# Design review: an antibody Fv against a heavy-metal-associated domain

Target, a heavy-metal-associated domain-containing protein from Pseudoflavonifractor: MDSQHAYFSIANLNGTRGAAQIMQQLNTTPGVLSVQVSIRRQQVAVQYDASGIQQPQIRQKLSDMGYQSSTALSF

Starting Fv: VH: QVQLQQSGPGLVKPSQTLSLTCGISGDSIDFGNAKWNWLRQSPSRGLEWLGRTFPRYPGGNDYAVSMKSRITINPDTSRNQFSLQLNSVTPEDTAVYYCARVNVGVVDDIVEGIDVWGRGTLVTVSS VL: QSVLTQPPSASGTPGQRVTISCSGSSSNIDAAFVNWYQQVPGKPPKLLIYYNDERPSGVSDRFSGSKSGTSASLAISGLQSEDEADYYCEALTSPTFNYVFGGGTKLTVL

## The site

The Fv spans a helical face running from target Thr16 to Thr28, a strand face that includes His5, Leu33 to Ser38 and Ala45 to Gln47, and loops bearing Arg40, Arg41 and Phe75. Binder residues are marked HC (heavy chain) or LC (light chain), and unmarked residues belong to the target. Numbering is sequential along each chain and follows no antibody scheme.

Every structure here, and every gain, loss or tie, is computed rather than measured. Each round mutates the reference, meaning the best design so far.

## The helical face and its flanks

Round 1 introduces HC Y57N + V104N. HC Tyr57, in CDR-H2, lies against Pro30 and hydrogen-bonds to the Thr28 backbone, while HC Val104, in CDR-H3, rests on Asn27. Relative to the reference, the pair is predicted to disfavor complex formation and is dropped. The variant has no reliable pose. Both asparagines remove nonpolar surface, a plausible cost that cannot be assigned to either alone.

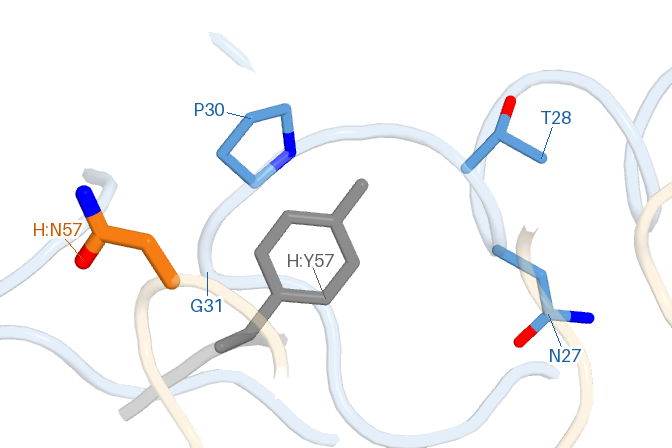
HC Y57N near Asn27, Thr28, Pro30 and Gly31, with the variant laid onto the earlier pose; in close-ups the old side chain is gray, the new one orange and the target blue. These views use one predicted model apiece and draw its polar contacts as dashes; some don't hold up in repeat predictions, and the text doesn't count them.

Round 2 combines HC D108Y + LC F33L. HC Asp108 has no stable contact, whereas LC Phe33, in CDR-L1, covers Thr16, Ala19, Met23 and Ile39. The predicted call is better, and this becomes the reference. LC Leu33 keeps all but Thr16, and HC Tyr108 finds no steady partner. Leucine may fit this hydrophobic patch more comfortably than a rigid ring, though neither mutation is tested alone.

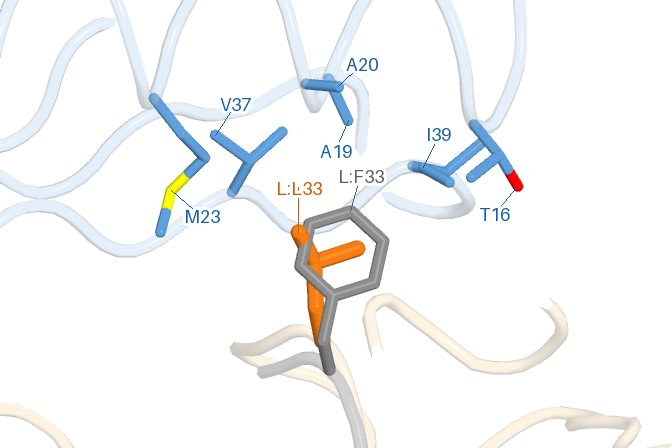
LC F33L among Thr16, Ala19, Ala20, Met23, Val37 and Ile39.

Round 3 makes LC S94T in CDR-L3, where the serine hydrogen-bonds to Tyr7. Per the model, it probably enhances recognition of the target, and it is carried forward. The threonine trades that bond for packing on Phe75. Nearby, LC Ala31 gains contacts with Ser38 and Arg41, while LC Leu33 slips off Ala19 and Met23. The added methyl may suit the aromatic surroundings or help settle the loop.

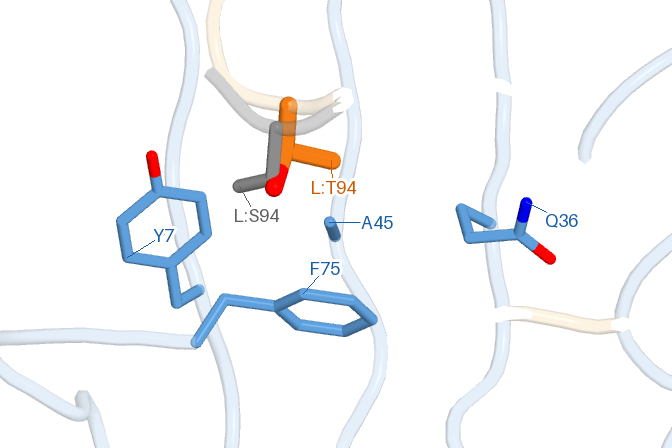
LC S94T beside Tyr7, Gln36, Ala45 and Phe75.

Round 4 pairs HC R56K + LC L33G. HC Arg56 leans on Thr28 and hydrogen-bonds to its backbone, and LC Leu33 touches Ile39. The pair sharply impairs predicted binding and is set aside. No dependable pose emerges. Glycine probably leaves the hydrophobic patch uncovered and loosens CDR-L1, and lysine may not reproduce the arginine's bond.

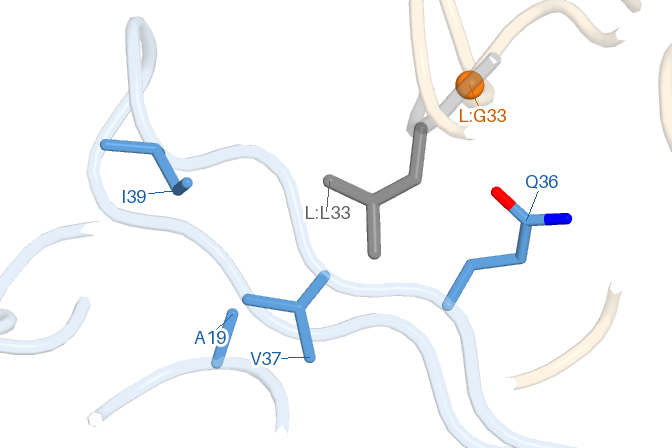
LC L33G near Ala19, Gln36, Val37 and Ile39.

Round 5 tries HC Y57I + LC P95V, whose original residues sit against Pro30 and His5, respectively. If these go ahead, the reference is expected to be much the better binder, so it stays. The model cannot place the variant with confidence. Isoleucine is greasy but lacks tyrosine's flat ring and hydroxyl, and valine removes proline's constraint on CDR-L3. Either change could be responsible.

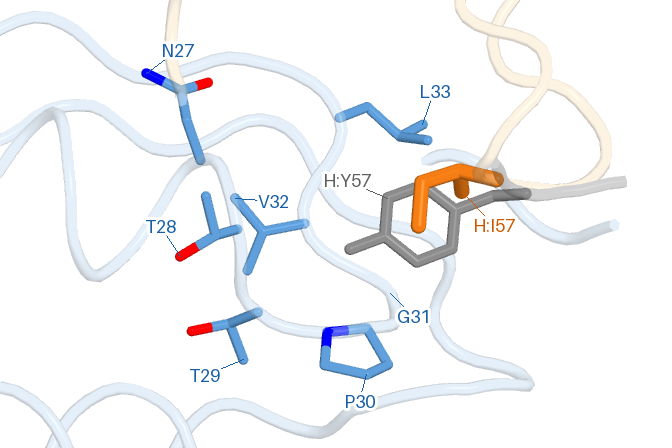
HC Y57I beside the stretch from Asn27 to Leu33.

Round 6 makes HC V106G, removing a CDR-H3 side chain that rests on Gln24. The binder carrying it roughly matches the reference in predicted binding and is not adopted. The glycine backbone hydrogen-bonds to Gln24, which perhaps offsets the lost packing.

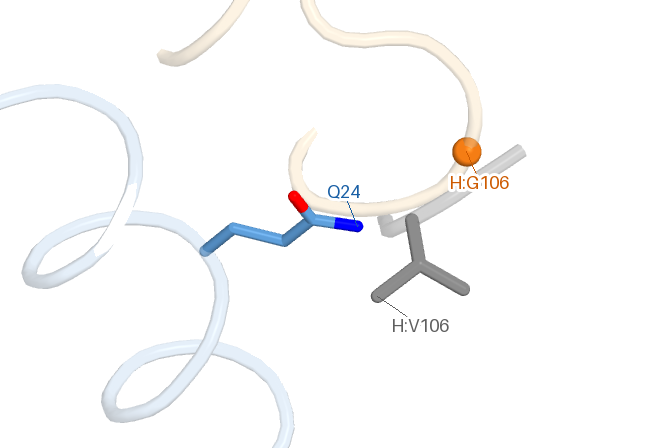
HC V106G next to Gln24.

## The margins of the interface

Round 7 introduces LC A32Y + N52Y. LC Ala32 sits against Gln36, and LC Asn52, in CDR-L2, only grazes Ile39. The modelled pair seems to strongly disfavor complex formation and is discarded. No trustworthy pose remains. Crowding is a likely cause, particularly where a ring replaces an alanine already in contact with the strand.

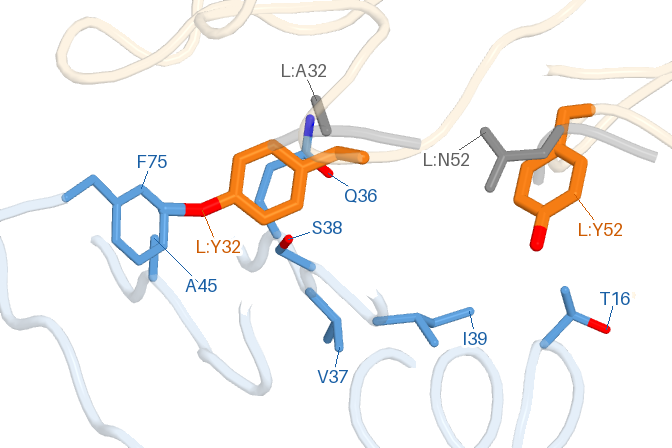
LC A32Y + N52Y with Thr16, Gln36 to Ile39, Ala45 and Phe75.

Round 8 combines HC N61V + V107K, in CDR-H2 and CDR-H3, where neither original residue holds a steady contact. The predicted call is far better, and both enter the reference. HC Val61 merely brushes Met1, and HC Lys107 has no regular partner. Elsewhere, HC Lys35 swaps its hydrogen bond from Asn27 to Ser34, HC Phe54 meets Leu33 and HC Tyr57 meets Met1, while HC Arg52 and HC Arg56 lose bonds to the target backbone. The new residues' own contacts do not explain the gain, which may come from reseating the heavy chain.

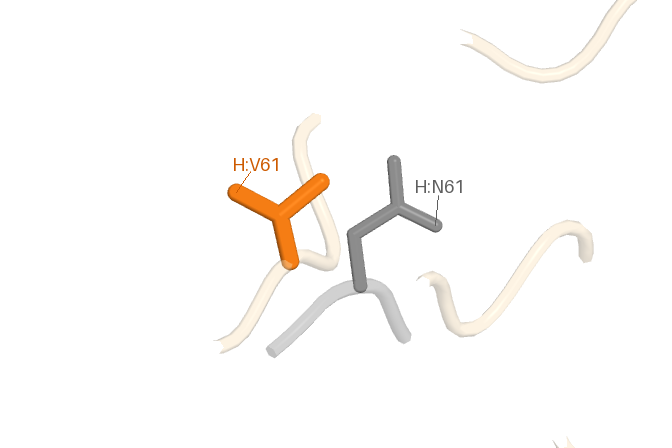
HC N61V, with no target residue close enough to be drawn.

Round 9 tries HC G105S + LC S26Q. HC Gly105 skims Thr28, and the LC Ser26 backbone hydrogen-bonds to Arg41. Per the model, recognition is probably left intact, and the reference is unchanged. HC Ser105 still skims Thr28, LC Gln26 only brushes Arg40 and Arg41, and LC Asp30 loses its salt bridge to Arg41. These bonds to Arg41 may contribute little, as often happens where water competes.

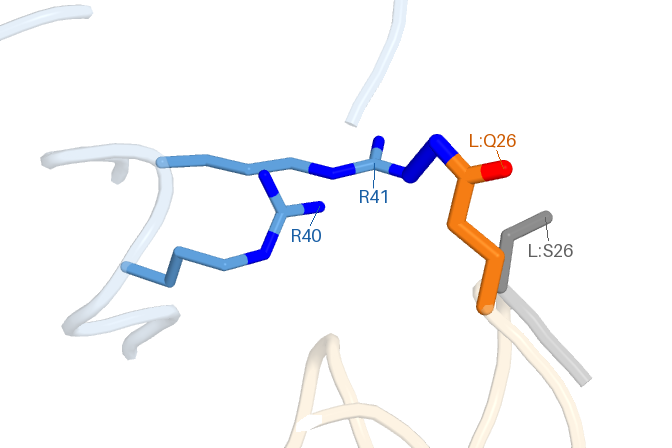
LC S26Q beside Arg40 and Arg41.

Round 10 pairs HC E112Y + LC T94S, the latter undoing round 3. HC Glu112 lies on Met23, and LC Thr94 on Phe75. The combination impairs predicted binding and is not kept. HC Tyr112 packs on Gln24 instead. LC Ser94 retains Phe75 and hydrogen-bonds to Gln36, while LC Leu33 loses its backbone bond to that glutamine. The result fits a preference for threonine, though leaving Met23 could also matter.

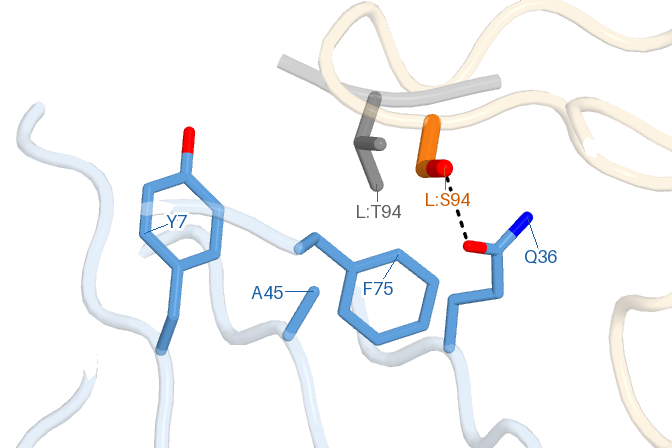
LC T94S with Tyr7, Gln36, Ala45 and Phe75.

Round 11 makes HC R52S + LC N52M. HC Arg52 lightly touches Ser34 and Gln47, as LC Asn52 does Ile39. With these in place, the reference is expected to remain by far the better binder, and it is retained. Neither new residue holds a contact. Despite gains at Asn27 and Arg40, the binder loses HC Tyr57 packing on Met1, the HC Asp62 bond to Gln47 and the LC Ser26 bond to Arg41. One or both original residues may support neighboring loops.

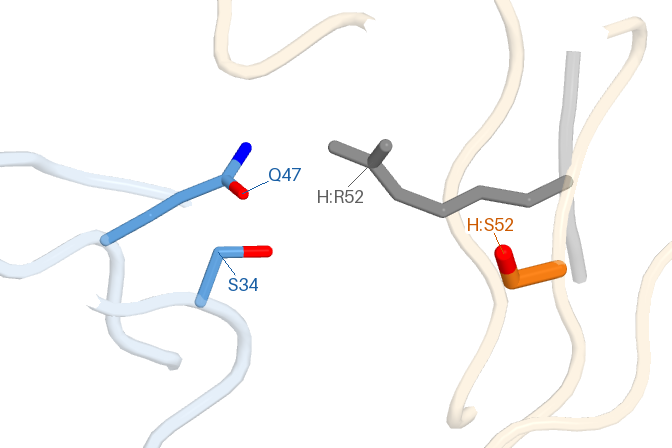
HC R52S near Ser34 and Gln47.

## The strand face and the light-chain loops

Round 12 introduces HC G60N + LC F97S. HC Gly60 just reaches Met1, while LC Phe97, in CDR-L3, spreads over His5, Ser34, Val35, Ala45, Val46 and Gln47. This binder falls far below the reference in predicted binding and is dropped. It docks differently, with LC Ser97 only grazing Gln47 and HC Asn60 making no lasting contact. Losing the ring probably removes an anchor, although the glycine mutation may contribute.

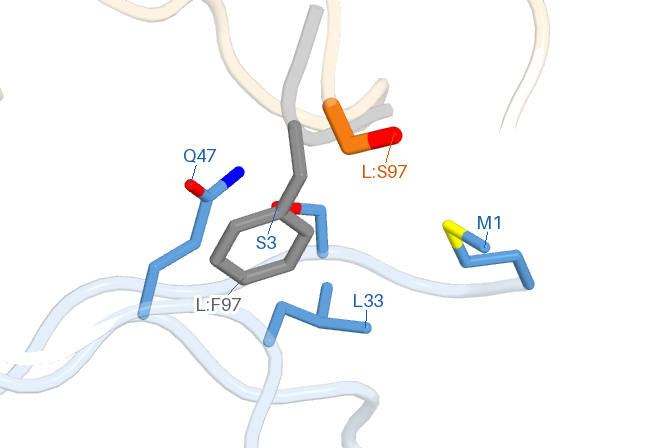
LC F97S with Met1, Ser3, Leu33 and Gln47, the old binder laid onto the new pose.

Round 13 combines LC E54Y + F97W. LC Glu54, in CDR-L2, touches Thr16, and LC Phe97 covers the same strand patch. Relative to the reference, the pair is predicted to favor complex formation, and both are carried forward. LC Tyr54 keeps Thr16 and adds Ala20, while LC Trp97 keeps the phenylalanine's partners and adds Gln36. Broader aromatic coverage plausibly helps on both faces, but the credit cannot be divided.

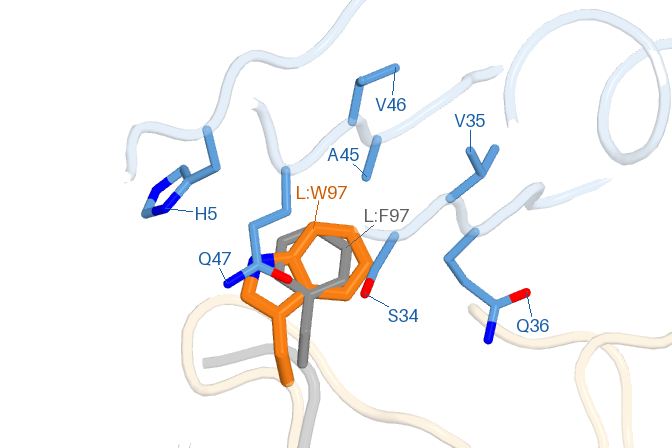
LC F97W over His5, Ser34 to Gln36 and Ala45 to Gln47.

Round 14 tests LC A32F alone, where the alanine now lightly contacts Gln36 and Val37. The predicted call is far worse, so alanine stays. The ring packs on Gln36, but LC Leu33 leaves Ile39, LC Ala31 leaves Phe75 and HC Lys35 loses its bond to Ser34. As with tyrosine in round 7, a bulky side chain seems to wedge the surfaces apart.

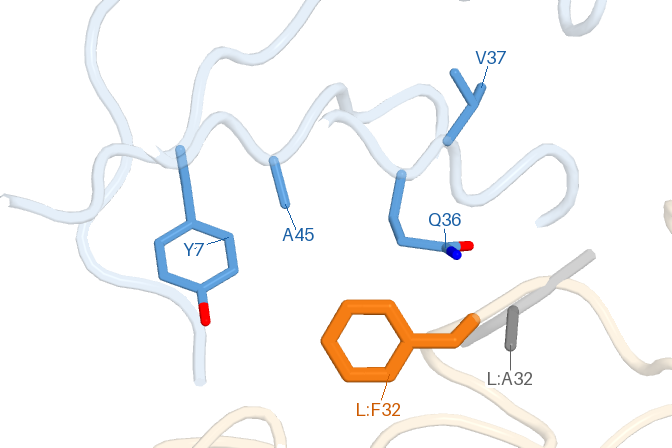
LC A32F among Tyr7, Gln36, Val37 and Ala45.

Round 15 tries LC L33P + L92F. Both leucines hydrogen-bond to Gln36 through their backbones, and LC Leu33 also covers Ala19, Met23 and Ile39. Per the model, the pair probably impairs recognition severely, and it is rejected. The pose shifts and both bonds vanish, leaving LC Pro33 brushing Gln36 and LC Phe92 packed against it. Contacts with Ser34, Arg41 and Phe75 also go. Proline has no amide hydrogen and restricts the backbone, which may make it a poor fit here.

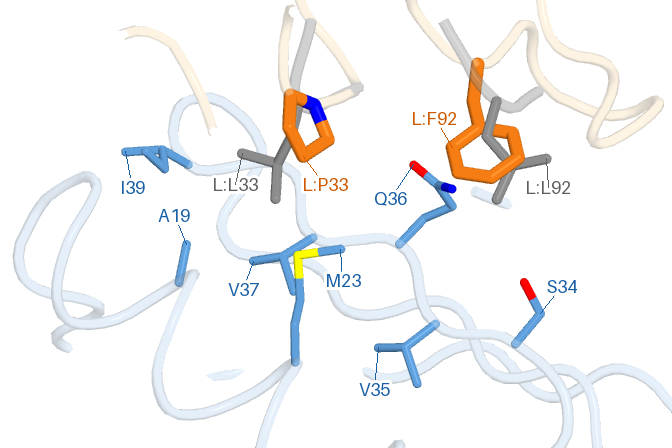
LC L33P + L92F with Ala19, Met23, Ser34 to Val37 and Ile39.

Round 16 pairs LC A31I + Y51F. LC Ala31 touches Phe75, and LC Tyr51 lies across Ala20 and Met23. The mutations weaken predicted binding and are left out. LC Ile31 adds Ser38 and Arg41 to its contacts, and LC Phe51 keeps the tyrosine's partners. The contacts do not account for the decline, though extra bulk or the missing hydroxyl might.

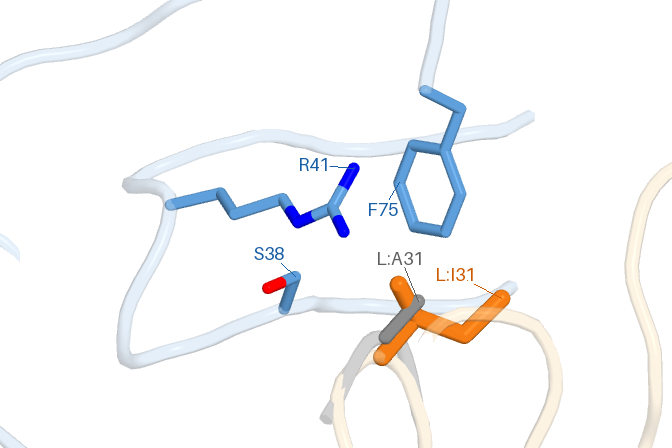
LC A31I beside Ser38, Arg41 and Phe75.

Round 17 makes HC P58A + LC L92I. HC Pro58 grazes Met1, and the LC Leu92 backbone bonds to Gln36. Should these go ahead, the reference is expected to be the better binder, so it stands. HC Ala58 loses touch with the target, and LC Ile92 packs on Gln36 without the bond. New contacts elsewhere, with Met1, Ser38 and Gln47, evidently do not compensate. As in round 15, replacing the leucine may disturb the backbone's alignment.

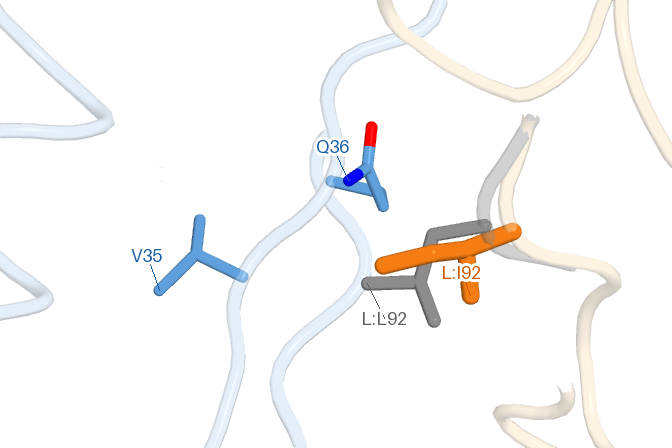
LC L92I near Val35 and Gln36.

Round 18 tests LC W97A alone, removing the ring that spans His5, Ser34 to Gln36 and Ala45 to Gln47. The resulting binder greatly underperforms the reference in predicted binding and is not kept. It has no well-defined pose. Together with serine in round 12, this suggests that the strand face needs a large side chain here.

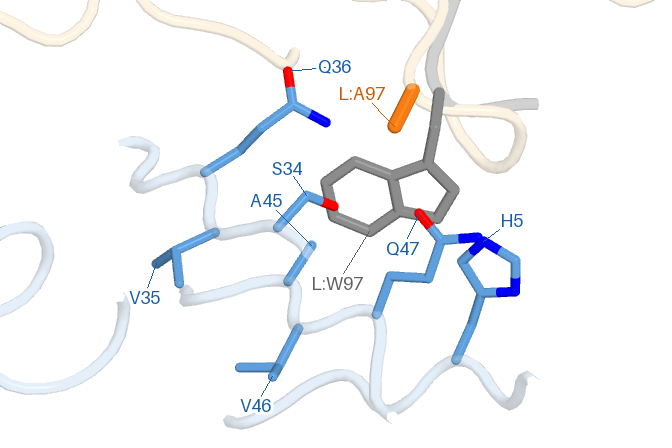
LC W97A facing His5, Ser34 to Gln36 and Ala45 to Gln47.

## The assembled interface

The best design comes from round 13 and carries HC N61V + V107K + D108Y and LC F33L + E54Y + S94T + F97W. It is predicted to bind far better than the start, with a confidently modelled interface.

Final Fv: VH: QVQLQQSGPGLVKPSQTLSLTCGISGDSIDFGNAKWNWLRQSPSRGLEWLGRTFPRYPGGVDYAVSMKSRITINPDTSRNQFSLQLNSVTPEDTAVYYCARVNVGVKYDIVEGIDVWGRGTLVTVSS VL: QSVLTQPPSASGTPGQRVTISCSGSSSNIDAALVNWYQQVPGKPPKLLIYYNDYRPSGVSDRFSGSKSGTSASLAISGLQSEDEADYYCEALTTPTWNYVFGGGTKLTVL

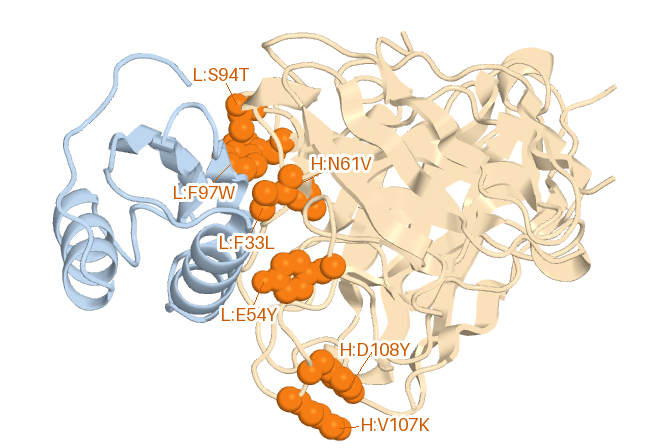
The whole final complex, with the target pale blue, the binder pale orange and side chains that differ from the start as orange spheres.

The predictions favor a large aromatic at LC 97 on the strand face, with tryptophan in the best design. Beside it, they favor a small residue at LC 32, threonine at LC 94 and backbone hydrogen bonds to Gln36 from LC Leu33 and LC Leu92. The helical face appears to want nonpolar cover: LC Leu33 over Ala19, Met23 and nearby Ile39, and tyrosines at LC 51 and LC 54 around Ala20.

On the heavy chain, the favored arrangement has HC Tyr57 and HC Phe54 against Leu33, with hydrogen bonds from HC Lys35 to Ser34 and HC Asp62 to Gln47. HC Val61 and HC Lys107 are worth keeping as a pair, although their predicted benefit is unexplained. HC 105, HC 106 and LC 26 tolerate the mutations tried.

The clearest things to avoid are a small side chain at LC 97 and a ring at LC 32, each supported by a single mutation. Paired mutations also argue, less directly, against glycine or proline at LC 33 and against replacing LC Leu92, LC Asn52 or HC Tyr57.